The target is an SH3b domain-containing protein from Pseudomonadota.

Target sequence: MSRFFLVALFIACGAGAAEFRSVQDNAAVLYDAPSRAATALYVVSRNYPLEVIVNLEAWVKVRDHAGALTWIERKSLGDKRMVLVIAPSAEARQRPEDGAPPAFSAAQNVALELLEAAPNGWLHVRHADGATGFLRAASVWGD

Starting binder sequence: MKNLADLFIIINKLKSGNIANPTEEELELIKRVIKKHKKQVKEVDDEETKKFLKKLIKLYKKVVKEIEEKLKKQQ

Modelled complex:
């Protein structure tokens, strides 16, 4: 099985499709261990997307877009699917094709709601101001 | 919205005393984060989260002071 060797850029730690959630509290703390007595590392804001790595009863081990592994309280995670713009800028289009007119653009580190995946590497997304459009999956993290 | 990695670089520089050549961009980043955290303190109900936000605001204000002093010396 070629999935297990040096091209392990394939998700060796993932047993299936990646699971993403987002922060539902206005602000949430990321810790170095699953305890409020642990070291607080970061604060993340509502809608910040996180990849679920380990589920405990009250705590979830998560990975961020930079690859850091930390712990968040389960109650701070919601089901809203968000993606984060990682390109310097992302242009969303009115249709899922390269020639389509622009709908909106988003700067790096903007969080967009993931509405659905579209064929050929497109994602249908919603901006916080309500605008929707299709952007390239390669421009974001968290799909 | 600002990258968490950029903020950590600035904080680590402060903790190590190595803010030798600060930039206007770093200063503006920290000021925006302070403003956001002040708003979050007012809106967050969780006391532990509120405590941590207040600690971060204090730390970031110290970093702002140090950066502003160093930028003045460059004039």
């Amino acid at each position: 099985m070629s999935r297990f060797f040096l091209v392990a850029l394939f998700i060796a730690c993932g047993a299936g499709a990646a699971e993403f959630r987002s922060v539902q509290d206005n602000a949430a703390v990321l810790y170095d261990a699953p305890s409020r007595a642990a070291t607080a590392l970061y604060v993340v804001s509502r809608n910040y997307p996180l990849e679920v790595i380990v589920n405990l009863e009250a705590w979830v081990k998560v990975r961020d877009h930079a690859g850091a592994l930390t712990w968040i309280e389960r109650k701070s995670l919601g089901d809203k699917r968000m993606v984060l713009v990682i390109a310097p800028s992302a242009e969303a289009r009115q249709r899922p094709e390269d020639g389509a007119p622009p709908a909106f653009s988003a700067a790096q580190n903007v969080a967009l709601e993931l509405l659905e995946a579209a064929p050929n590497g497109w994602l249908h997304v919603r901006h916080a101001d309500g605008a929707t459009g299709f952007l390239r999956a390669a421009s974001v993290w968290g799909d | 919205m600002k990258n968490l990695a950029d903020l950590f670089i600035i904080i680590n520089k402060l903790k190590s005393g190595n803010i030798a050549n600060p930039t206007e961009e770093e200063l503006e980043l920290i000021k925006r984060v302070i403003k956001k955290h002040k708003k979050q303190v007012k809106e967050v109900d969780d006391e532990e989260t509120k405590k941590f936000l207040k600690k971060l605001i204090k730390l970031y204000k110290k970093v702002v002071k140090e950066i502003e002093e160093k930028l003045k010396k460059q004039q």

All structures and outcomes here are computed predictions, and none was measured in an experiment.

## Candidate 1

Q: The binder's Met1 brushes the target's Gln108 and Asn109, while Ile9 makes no steady contact. What happens with glutamine in place of Met1 and arginine in place of Ile9?

A: The candidate ranks better and becomes the best design so far. Neither new residue holds a steady contact, but the binder shifts and its Ala5 meets the target's His65. Polar side chains may suit these exposed positions, though neither mutation is tested alone.

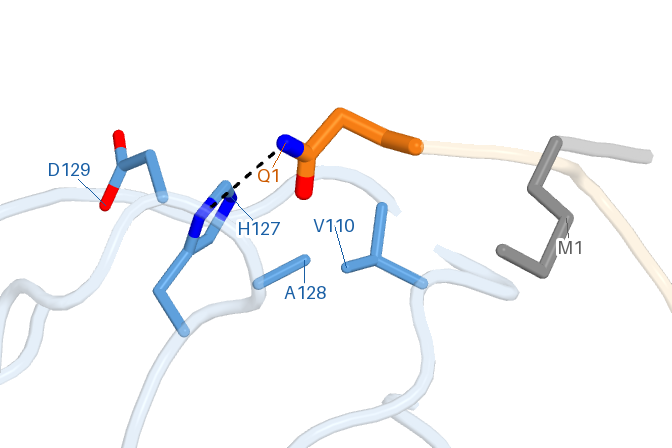
Glutamine in place of Met1 near the target's Val110, His127, Ala128 and Asp129, with the old side chain gray, the new one orange and target residues blue. Throughout, dashed lines are the polar contacts of just the one model drawn; the discussion ignores those that don't recur across predictions.

## Candidate 2

Q: In the binder's second helix, Gln40 hydrogen-bonds to the target's Ser45 and Asn26 backbone and rests on Ala27. The nearby binder residue Val44 grazes Asn26 and Ala27. How do serine in place of Gln40 and proline in place of Val44 fare?

A: They rank far worse and are dropped. No reliable pose is predicted. Serine may be too short to bridge the same partners, and proline may distort the loop.

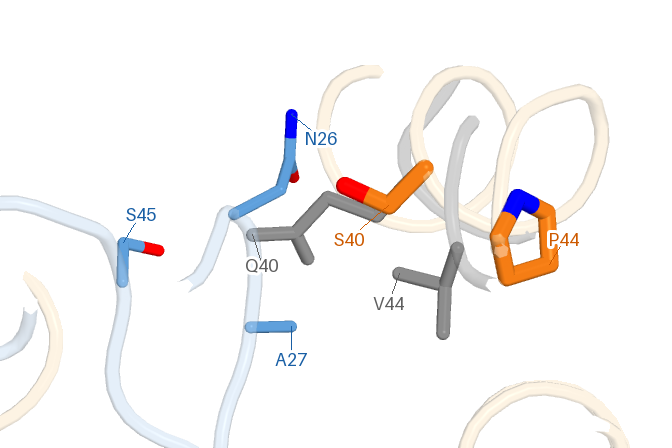
Serine in place of Gln40 and proline in place of Val44, with the target's Asn26, Ala27 and Ser45.

## Candidate 3

Q: Ile11 lightly touches the target's Leu41, and Glu43 hydrogen-bonds to its Asn26. What about methionine in place of Ile11 and serine in place of Glu43?

A: The ranking is about the same, and neither is kept. Met11 has no steady contact, and Ala5 leaves the target's His65. Ser43 still bonds to Asn26, suggesting that this bond needs no charge.

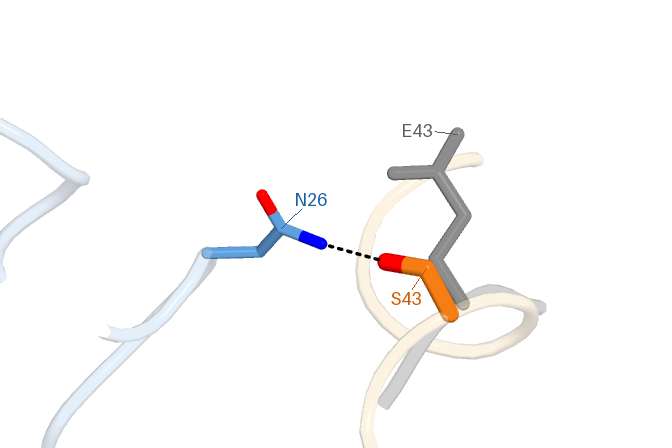
Serine in place of Glu43 beside the target's Asn26.

## Candidate 4

Q: Gln40 links the target's Asn26, Ala27 and Ser45. What does glutamate in place of Gln40 do?

A: It ranks worse and is set aside, with no dependable pose. Glutamate has glutamine's reach but cannot donate a side-chain hydrogen bond, which the Asn26 backbone probably needs.

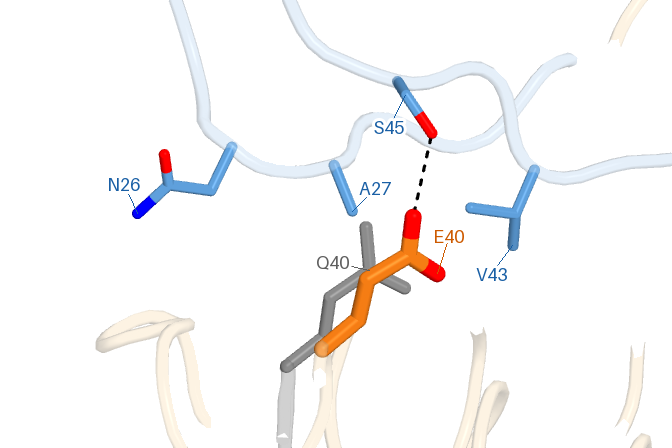
Glutamate in place of Gln40, with the target's Asn26, Ala27, Val43 and Ser45.

## Candidate 5

Q: His37, in the second helix, makes slight contact with the target's Val43. How does methionine in place of His37 compare?

A: This candidate ranks far worse and is discarded. Its placement on the target is uncertain, and so light an original contact does not explain the drop.

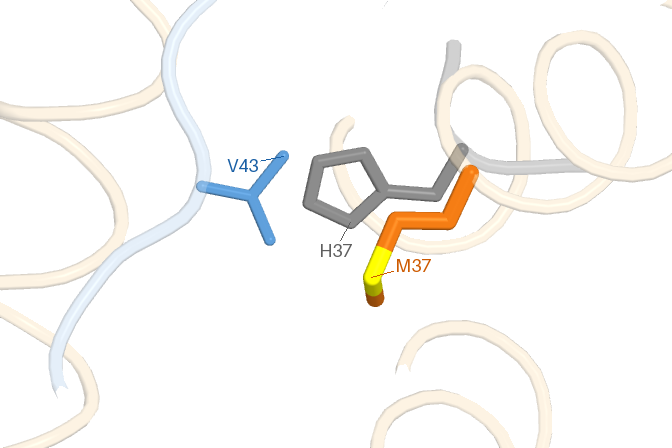
Methionine in place of His37 near the target's Val43.

## Candidate 6

Q: Glu48, in the third helix, only skims the target's Arg36. What follows from glutamine in place of Glu48?

A: It ranks better and is carried forward. Gln48 lies against Arg36 and hydrogen-bonds to its side chain, its backbone and the target's Tyr31, although Ala5 loses the target's His65. An amide both donates and accepts hydrogen bonds, which likely serves better here than a negative charge.

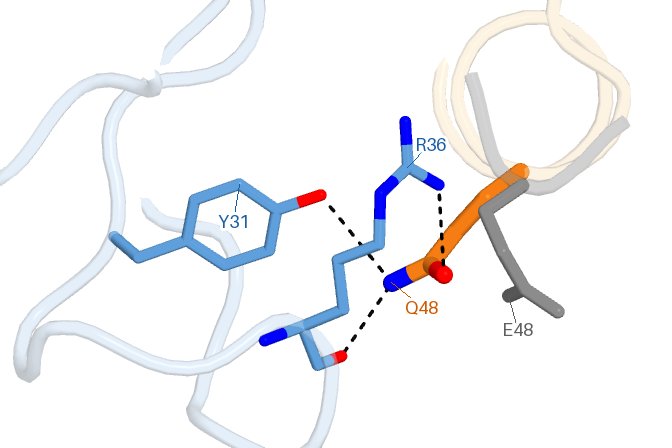
Glutamine in place of Glu48, with the target's Tyr31 and Arg36.

## Candidate 7

Q: Phe8 rests on the target's Tyr42, and Phe52 covers its Val29 and Ala40 through Val43. What happens with tryptophan in place of Phe8 and methionine in place of Phe52?

A: The pair ranks far worse and is rejected. No trustworthy pose emerges. Tryptophan may be too bulky or methionine too flexible, but their effects cannot be separated.

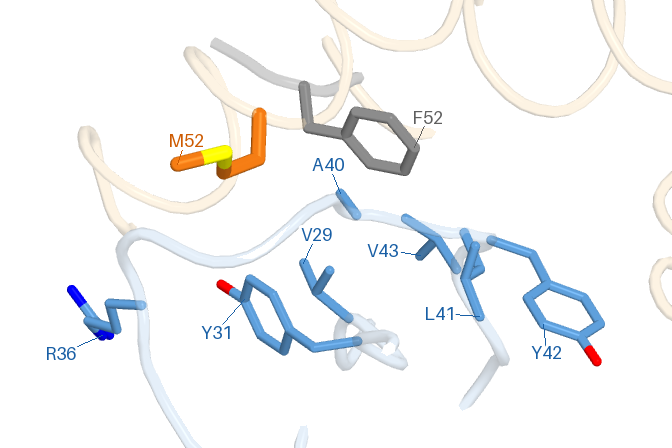
Methionine in place of Phe52, with target residues including Val29, Ala40, Tyr42 and Val43.

## Candidate 8

Q: Lys2, in the binder's opening loop, grazes the target's Ala107 and Gln108. How does histidine in place of Lys2 do?

A: The ranking hardly moves, so lysine stays. His2 finds no steady partner, and lysine probably had little to lose.

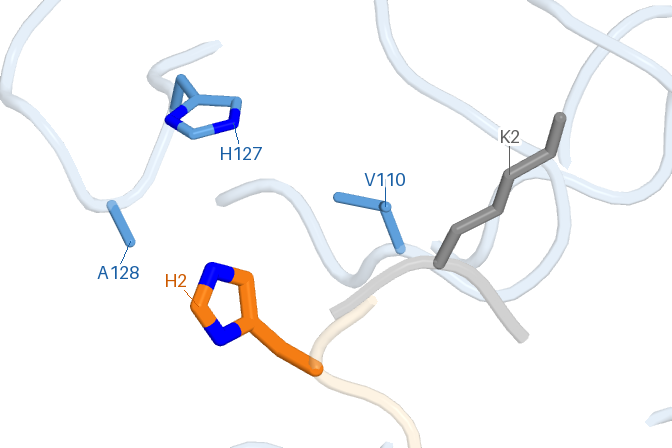
Histidine in place of Lys2 near the target's Val110, His127 and Ala128.

## Candidate 9

Q: Lys2 grazes the target's Ala107 and Gln108, Leu7 has no steady contact, and Leu56 sits on the target's Val43. What about aspartate in place of Lys2, alanine in place of Leu7 and phenylalanine in place of Leu56?

A: Together they rank better, and all three are kept. The binder shifts, and Phe56 spans the target's Leu41, Tyr42 and Val43, while Phe52 gives up the first two. Asp2 brushes the target's Val110, and Ala7 has no steady partner. Broader coverage of a hydrophobic strand is a plausible reason, but Phe56 cannot be credited alone.

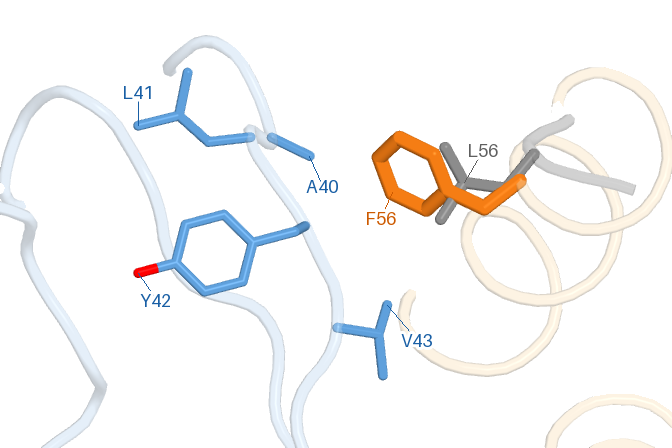
Phenylalanine in place of Leu56 over the target's Ala40, Leu41, Tyr42 and Val43.

## Candidate 10

Q: Phe52 now contacts the target's Val29 and Ala40. What is the effect of isoleucine in place of Phe52?

A: This ranks better and is the new best design so far. Ile52 keeps both contacts and adds the target's Tyr31. With Phe56 one helical turn away, a compact hydrophobic side chain may fit more easily than a second ring.

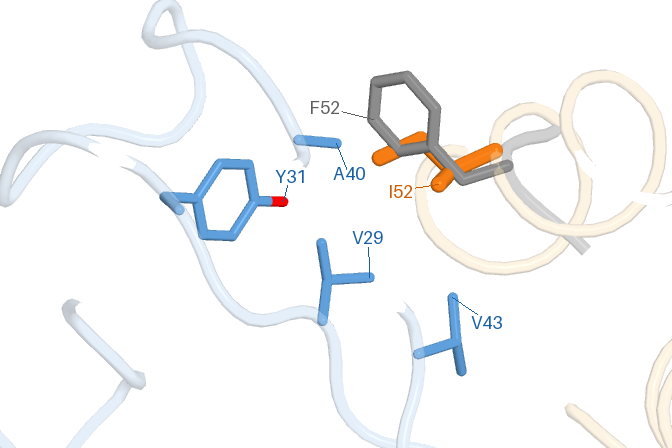
Isoleucine in place of Phe52, with the target's Val29, Tyr31, Ala40 and Val43.

## Candidate 11

Q: Leu53, in the third helix, leans on the target's Val43. How does valine in place of Leu53 fare?

A: It ranks worse, so leucine remains. Val53 still meets Val43, but contacts rearrange elsewhere, with Phe8 leaving the target's Leu41. Branching next to the backbone may suit this helix position poorly.

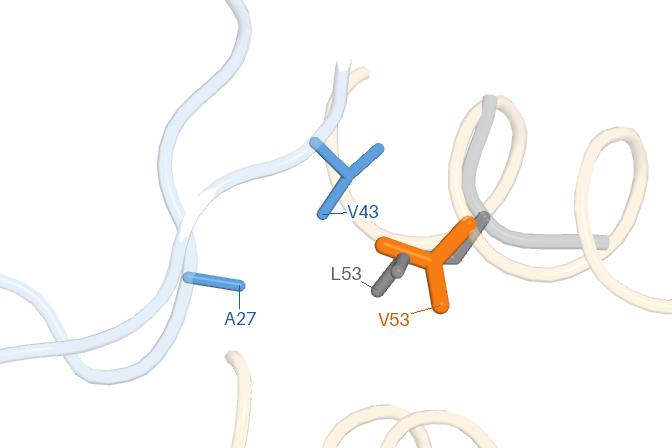
Valine in place of Leu53, with the target's Ala27 and Val43.

## Candidate 12

Q: Asp46 forms a salt bridge with the target's Arg36, and Ile52 contacts its Val29, Tyr31 and Ala40. What happens with glutamate in place of both Asp46 and Ile52?

A: The result ranks worse, and neither is kept. Glu46 preserves the bridge but nears the target's like-charged Glu73. Glu52 loses Tyr31 and puts a charge on a hydrophobic patch. Either could be responsible.

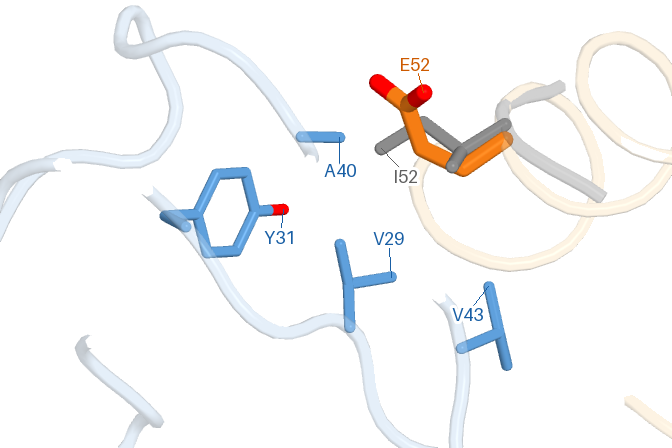
Glutamate in place of Ile52, with the target's Val29, Tyr31, Ala40 and Val43.

## Candidate 13

Q: In the best design so far, Asp2 touches the target's Ala128 and makes a backbone-to-backbone hydrogen bond with its Ala111. What does valine in place of Asp2 do?

A: Valine ranks worse and is dropped. It has no steady contact, although the binder's Asp6 gains a bond to the target's His65. Aspartate may help hold the loop where its backbone can pair.

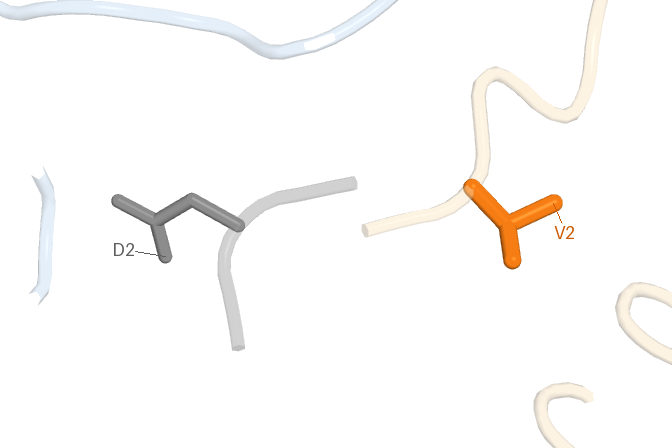
Valine in place of Asp2, with no target residue close enough to be drawn.

## Candidate 14

Q: Gln40 still hydrogen-bonds to the target's Ser45 and Asn26 backbone and rests on its Ala27. What about threonine in place of Gln40?

A: The candidate ranks worse, and glutamine stays. Thr40 merely brushes Asn26 and Ala27, and neighboring contacts are lost too. The variants at this position suggest that both reach and a hydrogen-bond donor are needed.

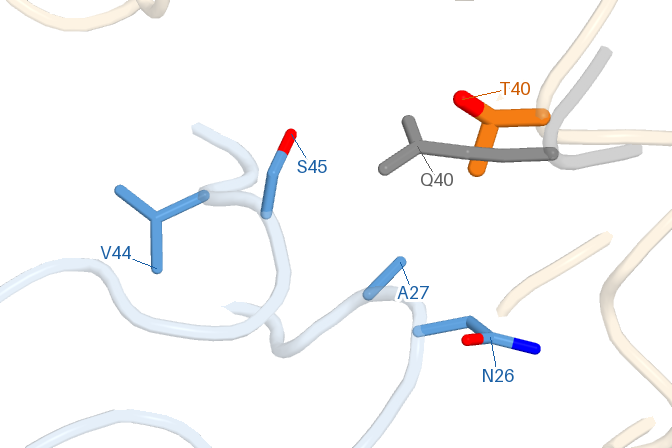
Threonine in place of Gln40, with the target's Asn26, Ala27, Val44 and Ser45.

## Candidate 15

Q: In the first helix, Leu4 contacts the target's Asn47, Tyr48 and Ala111 and pairs backbones with its Asn109, which Ala5 also touches. How do alanine in place of Leu4 and proline in place of Ala5 compare?

A: They rank better, and both are carried forward. Ala4 only skims the target's Tyr42 and Val43, but Pro5 nestles against its Tyr42, Val44 and Tyr48. Asp2 now touches Tyr48 and bonds to the backbones of the target's Ser45 and Asn109. Proline suits the start of a helix and a smaller neighbor may make room, though neither is tested alone.

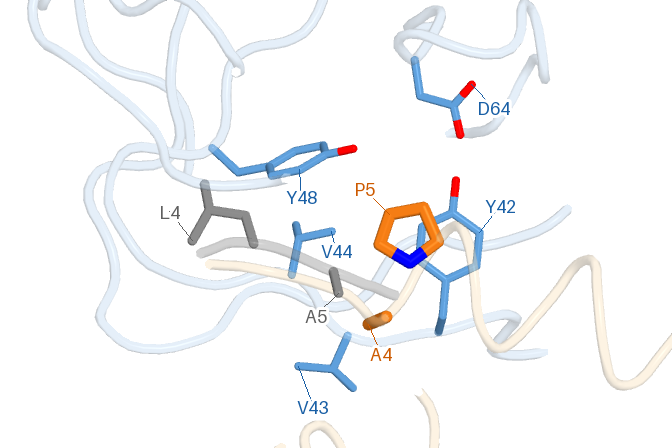
Alanine in place of Leu4 and proline in place of Ala5, with target residues including Tyr42, Val44 and Tyr48.

## Candidate 16

Q: Arg9 now lies on the target's Ala66, and Leu53 on its Val43. What follows from glutamine in place of Arg9 and isoleucine in place of Leu53?

A: This pair ranks far worse and is discarded. Ile53 keeps Val43, but Gln9 has no steady contact, the binder shifts, and Asp2 loses its new contacts. Glutamine may lack reach, and isoleucine branches next to the backbone as valine does, so either could contribute.

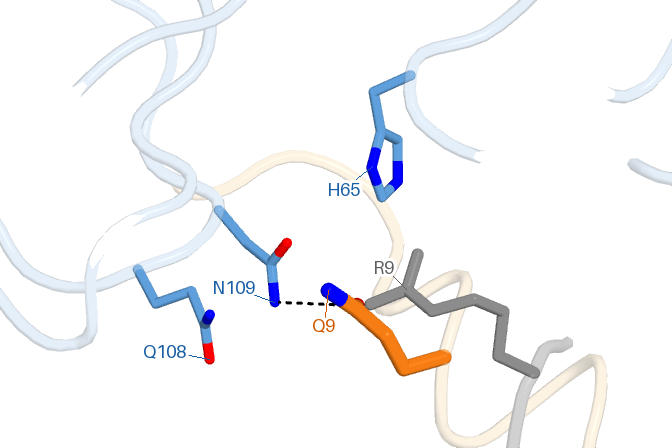
Glutamine in place of Arg9 near the target's His65, Gln108 and Asn109.

## Candidate 17

Q: Asp2 rests on the target's Val44 and Tyr48 and bonds to the backbones of its Ser45 and Asn109. What happens with lysine in place of Asp2?

A: Lysine ranks worse and is not kept. It holds no steady contact, and Asp6 loses its bond to the target's His65. A short carboxylate can accept a hydrogen bond from a backbone amide and lysine's side chain cannot, which may explain the difference.

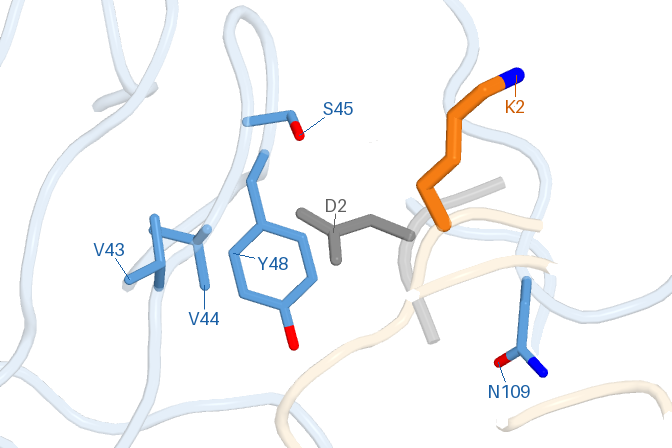
Lysine in place of Asp2, with the target's Val43, Val44, Ser45, Tyr48 and Asn109.

## What the target favors

The best design overall is candidate 15, which ranks far better than the start and has a confidently predicted interface.

Final sequence: QDNAPDAFRIINKLKSGNIANPTEEELELIKRVIKKHKKQVKEVDDEQTKKILKKFIKLYKKVVKEIEEKLKKQQ

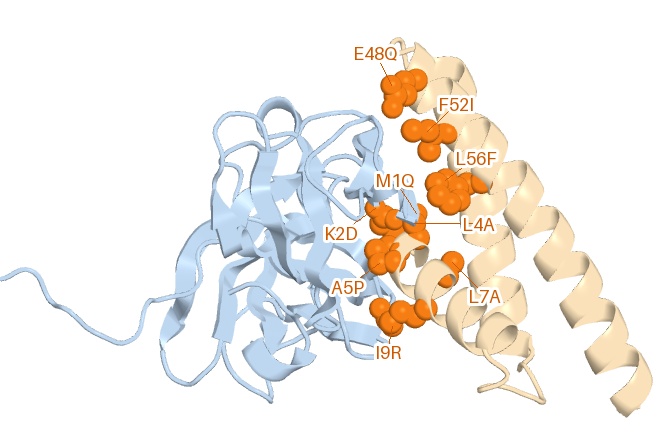
The final complex, with the target pale blue, the binder pale orange and side chains that differ from the start as orange spheres.

The predictions favor hydrophobic cover for the target's Val29 and Ala40 through Val43, supplied by the binder's Phe8, Ile52, Leu53 and Phe56. Pro5 extends that cover to the target's Val44 and Tyr48.

Around this patch, they favor well-placed polar groups. The binder's Gln40 bridges the target's Asn26 and Ser45, while Gln48 and Asp46 engage its Arg36. The binder's Asp2 ties the opening loop to the target's Ser45 and Asn109. Position 43 appears to tolerate serine as well as glutamate.

The predictions argue against shortening or charging Gln40, methionine at 37, valine at 53, and valine or lysine in place of Asp2. Tryptophan at 8, glutamine at 9, proline at 44, glutamate at 46, methionine or glutamate at 52 and isoleucine at 53 also call for caution, though each ranks worse only as part of a pair.